# Mutating a minibinder against a DUF5615 domain-containing protein

The target, a DUF5615 domain-containing protein from Bacteria candidate phyla: MKAIEMKFLLDENVAKSVAQGLREADFTVFHILDIGLVGATDEKVFAFAREKKLIIITHDKDFSNLIRFPLRKHYGVIILRLSNQTPPNVIFYLRRFLAARKNIKSKLVILSEGGARIIT

The starting design, an 89-residue minibinder: QPPEGPIVEVSYEEAEDIIDSILEGVEKSPEEIEELRNRFLFSIFFVLADNPGKTAEELKKKLKKLYKKDPEAFEEYMKEWFENPPPLQ

Predicted complex (target, then binder):
Amino acid sequence: MKAIEMKFLLDENVAKSVAQGLREADFTVFHILDIGLVGATDEKVFAFAREKKLIIITHDKDFSNLIRFPLRKHYGVIILRLSNQTPPNVIFYLRRFLAARKNIKSKLVILSEGGARIIT
Amino acid sequence: QPPEGPIVEVSYEEAEDIIDSILEGVEKSPEEIEELRNRFLFSIFFVLADNPGKTAEELKKKLKKLYKKDPEAFEEYMKEWFENPPPLQ
């Protein structure tokens, strides 16, 4: 029930099968490719996610730039730093991380197989 | 199934304090200082999280001394750390 309140926007560098894996876990997930933002700047992706109250999931470490993407201006950013970037592995670690969470508003999450860092 | 690794929370304020301390008294233009500050902000979060047994104060003192000793080597270290961070464990 509470997981339904978190909605995600997957950046174009995240496989679409990851979106499907998260939807199978009852998350609301959008992908850049499905909403017509292909080739948009990181700033446009950020603004869209902010407007629609979406959590960004990306492999792009540039979203960790706290000057360009201030914590107080977003609903969450998850940066994937997994050594195994195959979709099943990505889905596993995302689902495990999200299972214990109600929201990550204004938090930057750096997620790896060895754990997570949450910048507040 | 592997055990879940640690979840490490780092405050933005802690990271800013360490970076400001490292850059205290550095003879560079304000624009150069701000650019360095922004670059270090990401890497310091990883260093803090990767050293859970160390206090922020211990790391601050160590990093400040390293920066003053060899600024170019320190900057390359932080760049390398950002690009190839060690595992969280």

The site centers on the target's last strand, Gly115 to Thr120, which pairs with the binder's first strand. The binder's second helix lies across the target's Arg117 and Ile119 and reaches a loop carrying Leu66 and Ile67.

All structures and binding effects here are inferred by computation, not observed. Each candidate mutates the baseline, the best binder so far, and is compared with it.

## Glutamate 4 to aspartate, proline 85 to leucine

Q: Binder Glu4 rests against target Arg96, and binder Pro85 against target Arg81. What happens when both change?

A: The candidate scores below the baseline. It has no reliable pose, and either mutation could be responsible.

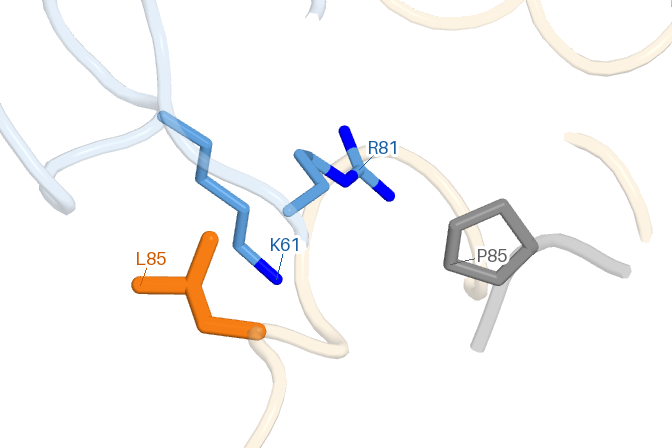
Proline 85 to leucine, overlaid on the baseline pose near Lys61 and Arg81, with the old side chain gray, the new one orange and target residues blue. Each close-up shows one of several predicted models, with close polar atoms joined by dashes; the text goes by what most predictions agree on, which may be fewer bonds.

## Threonine 55 to serine

Q: Thr55, in a binder loop, makes no lasting target contact. Does its methyl group matter?

A: The mutation is predicted to be harmful, and the pose becomes uncertain. Interface contacts don't explain this.

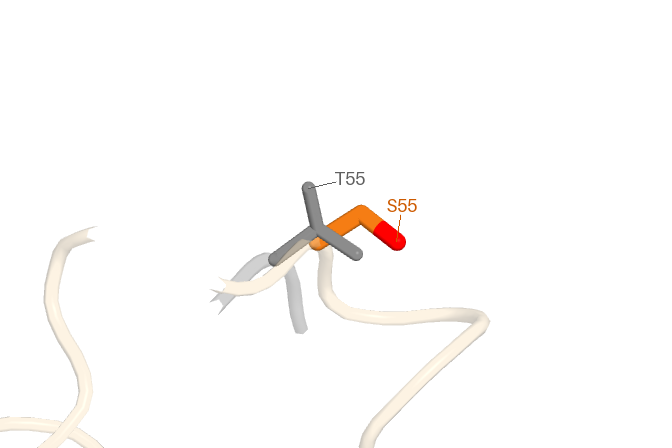
Threonine 55 to serine, overlaid on the baseline pose, with no target residue close enough to draw.

## Glutamate 4 to aspartate

Q: What about shortening only binder Glu4, the loop residue against target Arg96?

A: The predicted effect is negative, again without a trustworthy pose. The charge is unchanged, so glutamate's extra reach may matter.

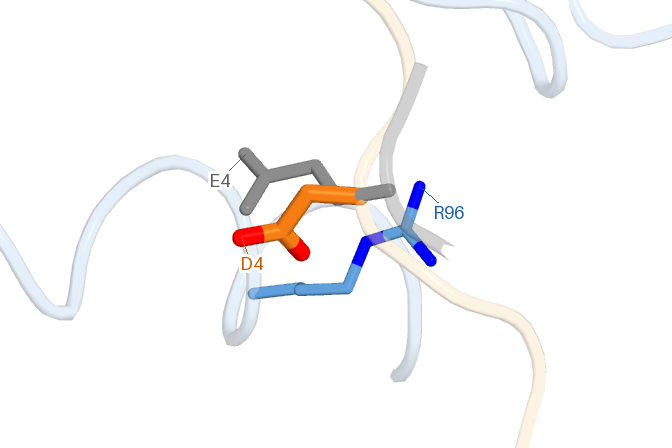
Glutamate 4 to aspartate, beside target Arg96.

## Phenylalanine 42 to methionine

Q: Phe42, on the binder's second helix, touches target Ser64 and Asn65. How does a flexible chain compare with the ring?

A: It scores above the baseline and is carried forward. Met42 keeps Ser64 but leaves Asn65, while binder Ile7 gains target Ala116. Methionine may adapt to this surface more easily than a rigid ring.

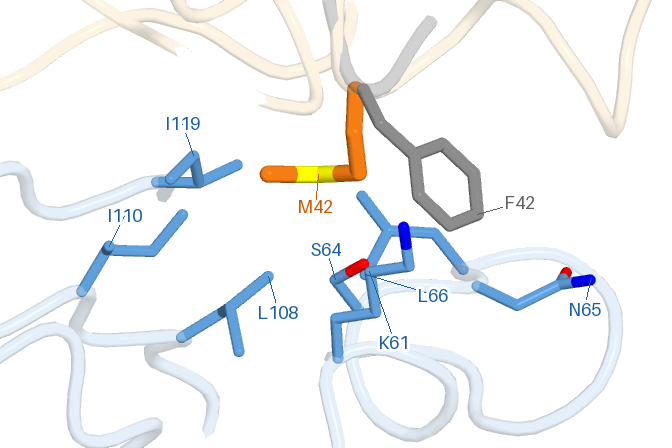
Phenylalanine 42 to methionine, among target residues including Ser64, Asn65, Leu66 and Leu108.

## Glutamate 9 to threonine

Q: Glu9, on the binder's first strand, leans on target Ile118. What does a short, neutral residue do?

A: It is predicted to be harmless but no improvement, so the baseline stays. Thr9 only grazes target Ile118 and Thr120, suggesting that this side chain contributes little.

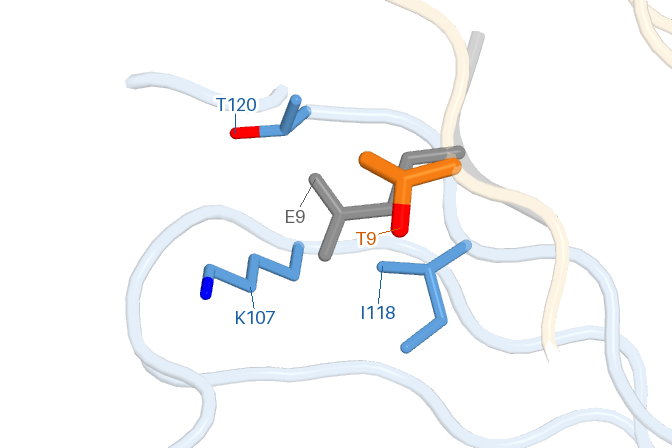
Glutamate 9 to threonine, near target Lys107, Ile118 and Thr120.

## Glutamate 9 to methionine, tyrosine 12 to aspartate

Q: Binder Glu9 meets target Ile118, while Tyr12, on the binder's first helix, covers target Leu66 and Leu71. How does this pair fare?

A: It scores far below the baseline, with no dependable pose. A negative charge beside those leucines is a plausible cause, though neither mutation is tested alone.

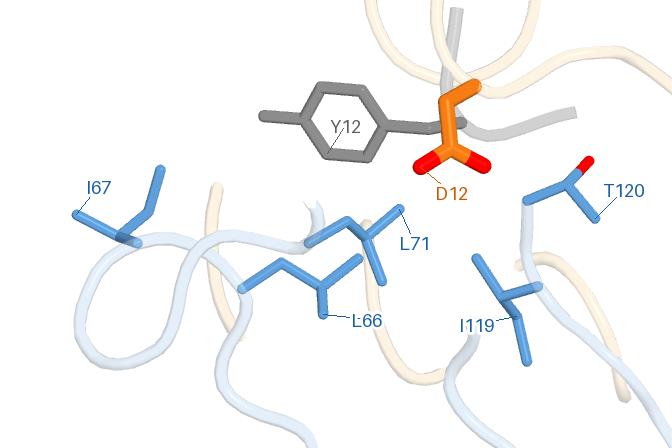
Tyrosine 12 to aspartate, overlaid on the baseline pose near target Leu66, Ile67 and Leu71.

## Phenylalanine 45 to leucine, aspartate 50 to histidine

Q: On the binder's second helix, Phe45 contacts target Leu66 and Ile119, and Asp50 forms a salt bridge with target Arg117. What follows from replacing both?

A: The predicted effect is strongly positive, and this becomes the baseline. Leu45 keeps Ile119, His50 has no stable contact, and binder Met42 now reaches Leu66. The binder's Gln1 picks up target Phe92, and its Pro2 backbone hydrogen-bonds to target Arg96.

The smaller leucine may let the helix settle better, but the credit can't be divided. The salt bridge appears dispensable in this combination.

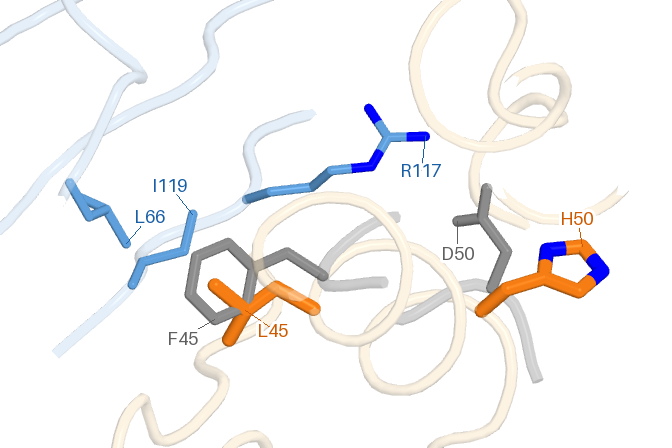
Phenylalanine 45 to leucine and aspartate 50 to histidine, with target Leu66, Arg117 and Ile119.

## Methionine 42 to leucine, leucine 88 to methionine

Q: Binder Met42 now touches target Ser64, Leu66 and Leu108, and Leu88, in the binder's tail, lies along target Gly115, Ala116 and Arg117. What if they trade side chains?

A: The swap is predicted to be very harmful. Leu42 keeps only Ser64, and Met88 shifts to target Gly114 and Arg117. Binder Pro2 and Val10 also lose target Phe92 and Ile119, respectively. Branched leucine may lack methionine's reach at 42, although either mutation could be at fault.

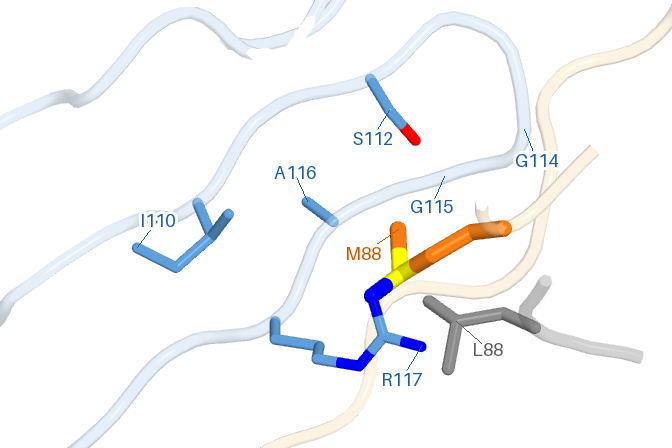
Leucine 88 to methionine, beside target Gly114, Gly115, Ala116 and Arg117.

## Glutamate 13 to serine

Q: Glu13, on the binder's first helix, has no regular target partner. Does removing its charge register?

A: The candidate scores about level with the baseline, which stays. Ser13 also has no partner, consistent with a position outside the interface.

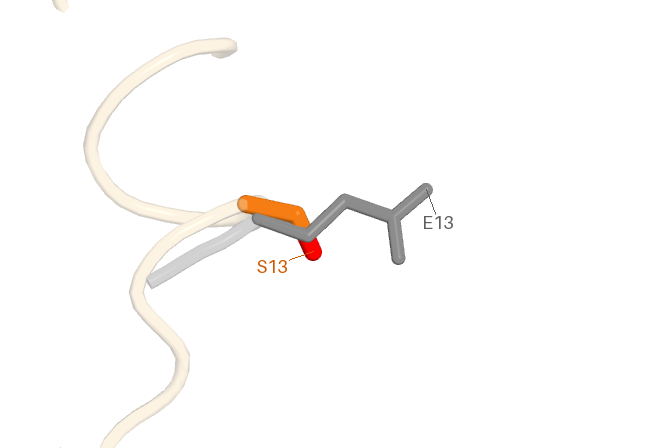
Glutamate 13 to serine, with no target residue within drawing range.

## Asparagine 38 to threonine

Q: Asn38, on the binder's second helix, sits against target Ile67. How does threonine do there?

A: The predicted effect is roughly neutral, and the mutation isn't kept. Thr38 just brushes target Asn65 and Ile67, so close contact here seems optional.

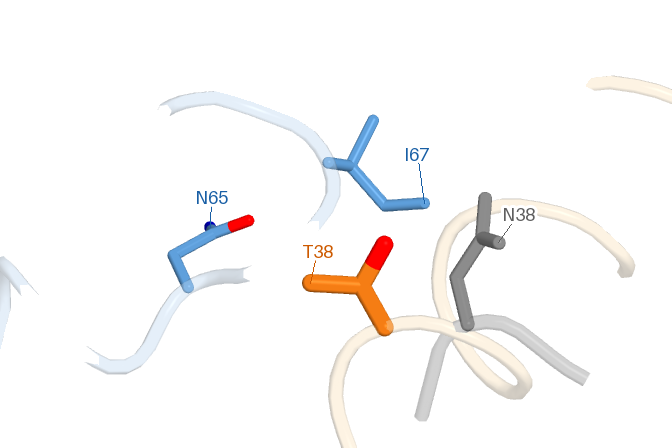
Asparagine 38 to threonine, near target Asn65 and Ile67.

## Valine 10 to glycine

Q: Binder Val10 makes backbone hydrogen bonds with target Ile118 and Thr120, and its side chain meets target Ile119. Is the backbone enough?

A: The candidate scores far below the baseline, and its placement becomes unreliable. Glycine removes the hydrophobic contact and probably loosens the strand, which branched valine favors.

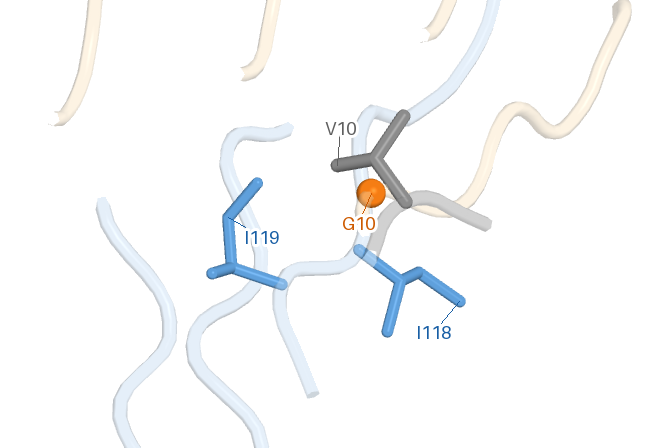
Valine 10 to glycine, opposite target Ile118 and Ile119.

## Glutamate 83 to phenylalanine

Q: Glu83, on the binder's fourth helix, has a backbone hydrogen bond to target Arg81. What does an aromatic ring do here?

A: It is predicted to be harmful. Phe83 loses that bond and only skims target Lys61. An acid likely suits these positively charged neighbors better.

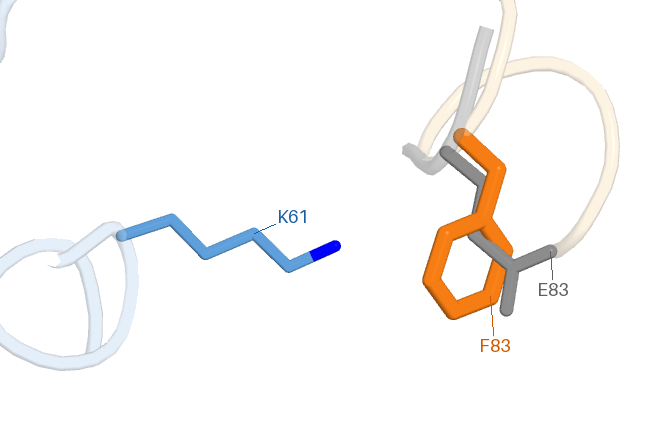
Glutamate 83 to phenylalanine, near target Lys61.

## Tyrosine 12 to glutamine

Q: Binder Tyr12 contacts target Leu66 and Leu71, and its backbone bonds to target Thr120. How does a neutral amide compare?

A: The mutation is predicted to be helpful and joins the baseline. Gln12 keeps Leu66 and the backbone bond but gives up Leu71. The ring seems unnecessary, and glutamine avoids the charge of the earlier aspartate, though the contacts don't explain the gain.

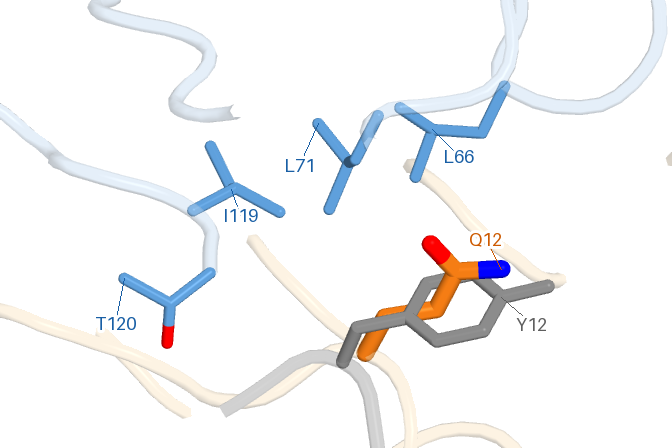
Tyrosine 12 to glutamine, with target Leu66, Leu71, Ile119 and Thr120.

## Alanine 49 to leucine

Q: Ala49, on the binder's second helix, sits against target Arg117. What does a larger hydrophobic residue bring?

A: The predicted effect is strongly negative. Leu49 adds target Ile119, and binder Glu4 and Glu9 gain target Arg101 and Thr120. However, binder Ile7, Phe46 and Glu83 lose target Phe97, Arg117 and Arg81, respectively. The bulk probably nudges the binder out of position.

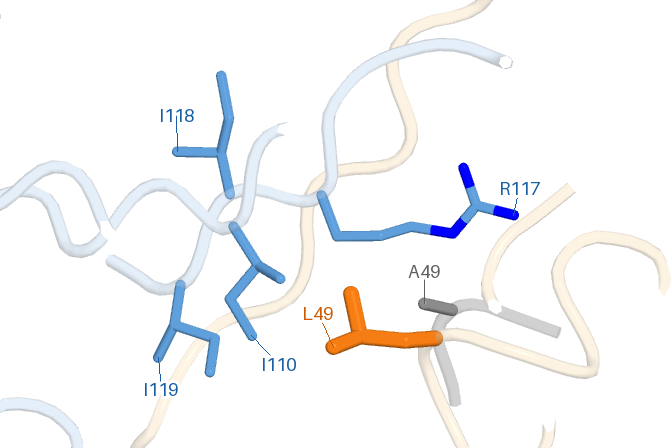
Alanine 49 to leucine, near target Ile110, Arg117 and Ile119.

## Valine 10 to alanine, leucine 41 to alanine

Q: Binder Val10 pairs with the target strand and touches its Ile119, while Leu41, on the binder's second helix, touches target Leu66. What if both shrink?

A: This candidate scores far below the baseline. Ala10 keeps the backbone bonds but loses Ile119, and Ala41 makes no lasting contact. Other contacts reshuffle, with binder Met42 reaching Ile119 and binder Ala49 leaving target Arg117. Lost hydrophobic packing is the likely cost, though each mutation's share is unknown.

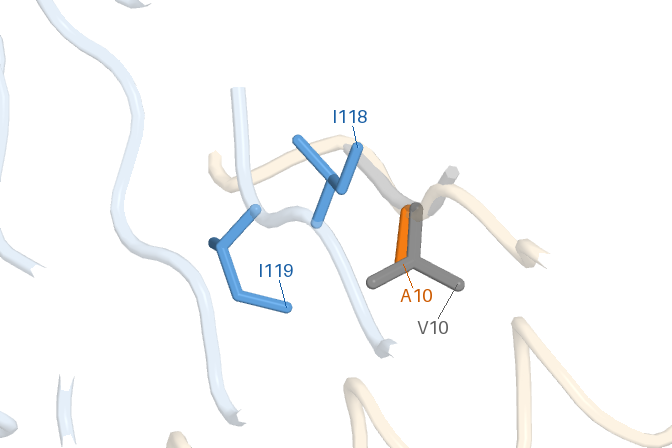
Valine 10 to alanine, opposite target Ile118 and Ile119.

## Phenylalanine 46 to arginine

Q: Phe46, on the binder's second helix, lies against target Ile110 and Arg117. How does arginine fare?

A: It is predicted to be very harmful. Arg46 puts a positive charge near Arg117, and binder Met42, Phe82 and Glu83 lose target Leu108, Lys61 and Arg81, respectively. Repulsion probably compounds the loss of the ring.

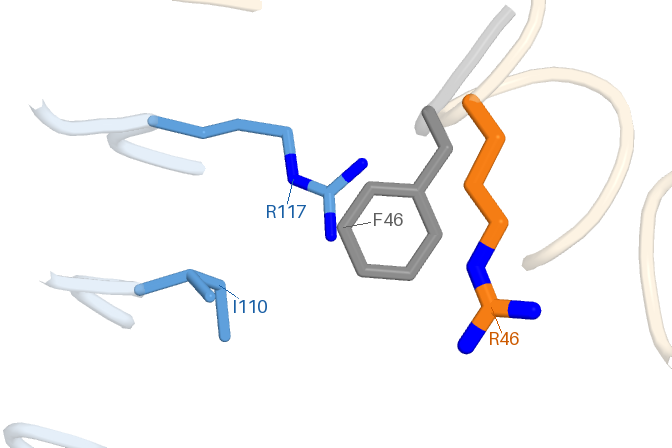
Phenylalanine 46 to arginine, beside target Ile110 and Arg117.

## Methionine 42 to phenylalanine, asparagine 84 to glutamine

Q: Binder Met42 spans target Ser64, Leu66 and Leu108, and Asn84, in the binder's tail, lightly contacts target Arg81. What do these substitutions do?

A: Together they score far below the baseline. Phe42 retains only Ser64, Gln84 has no steady partner, and binder contacts with target Phe92, Arg81 and Gly115 are lost. This fits the earlier preference for methionine at 42, though Gln84 may contribute.

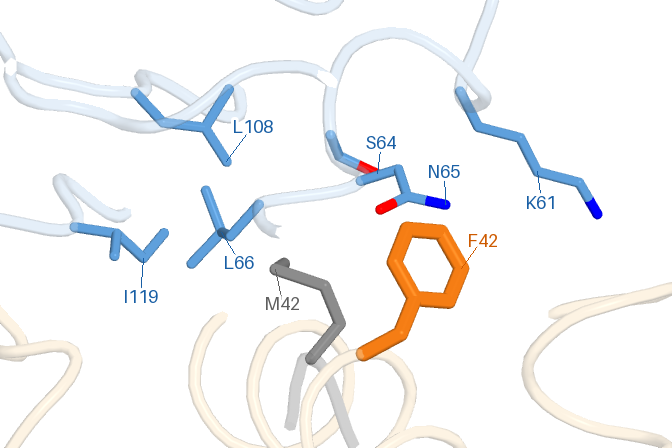
Methionine 42 to phenylalanine, among target residues including Ser64, Leu66 and Leu108.

## Proline 2 to serine, phenylalanine 46 to leucine

Q: Binder Pro2 touches target Phe92 and hydrogen-bonds to target Arg96, while binder Phe46 meets target Ile110 and Arg117. What comes of changing both?

A: The predicted effect is negative. Ser2 loses steady contact, and Leu46 keeps Arg117 but not Ile110. A floppier terminus or a smaller hydrophobic surface could each account for it.

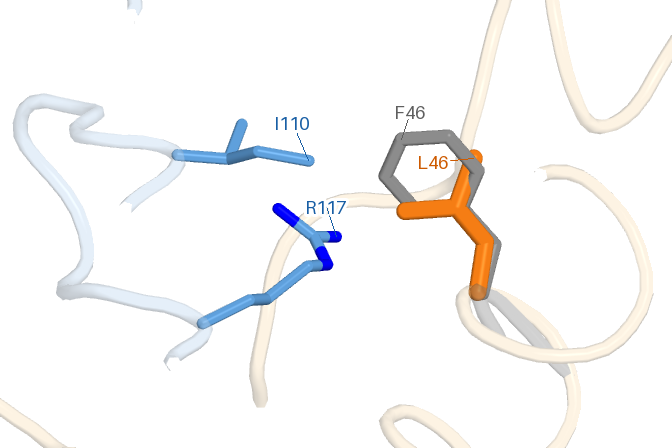
Phenylalanine 46 to leucine, near target Ile110 and Arg117.

## The resulting design

The best design carries phenylalanine 42 to methionine, phenylalanine 45 to leucine, aspartate 50 to histidine and tyrosine 12 to glutamine. It scores far above the starting design, and its predicted interface is confident.

Its sequence: QPPEGPIVEVSQEEAEDIIDSILEGVEKSPEEIEELRNRFLMSILFVLAHNPGKTAEELKKKLKKLYKKDPEAFEEYMKEWFENPPPLQ

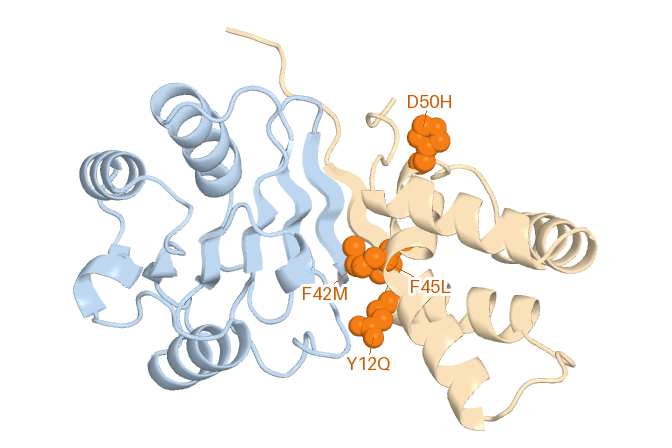
The final complex, with the target pale blue, the binder pale orange and side chains that differ from the start as orange spheres.

## What this target wants

The predictions favor a binder that pairs backbone to backbone with target Ala116, Ile118 and Thr120, using binder positions 6, 8, 10 and 12. They prefer valine at 10, against target Ile119, and neutral glutamine over tyrosine at 12.

On the binder's second helix, they favor flexible methionine at 42 for target Leu66 and Leu108, phenylalanine at 46 for target Ile110 and Arg117, and small alanine at 49. Leu45 and His50 are supported only as a pair, and the case for Leu41 also rests on a double mutation.

Toward the binder's ends, they favor glutamate at 4, beside target Arg96, and at 83, where the final model has a salt bridge with target Lys61. Binder positions 9, 13 and 38 tolerate the small polar residues tried.

The predictions argue against glycine at binder position 10, bulk at 49 and positive charge at 46. They also disfavor serine at 55, so even a residue with no steady target contact may not be free to change.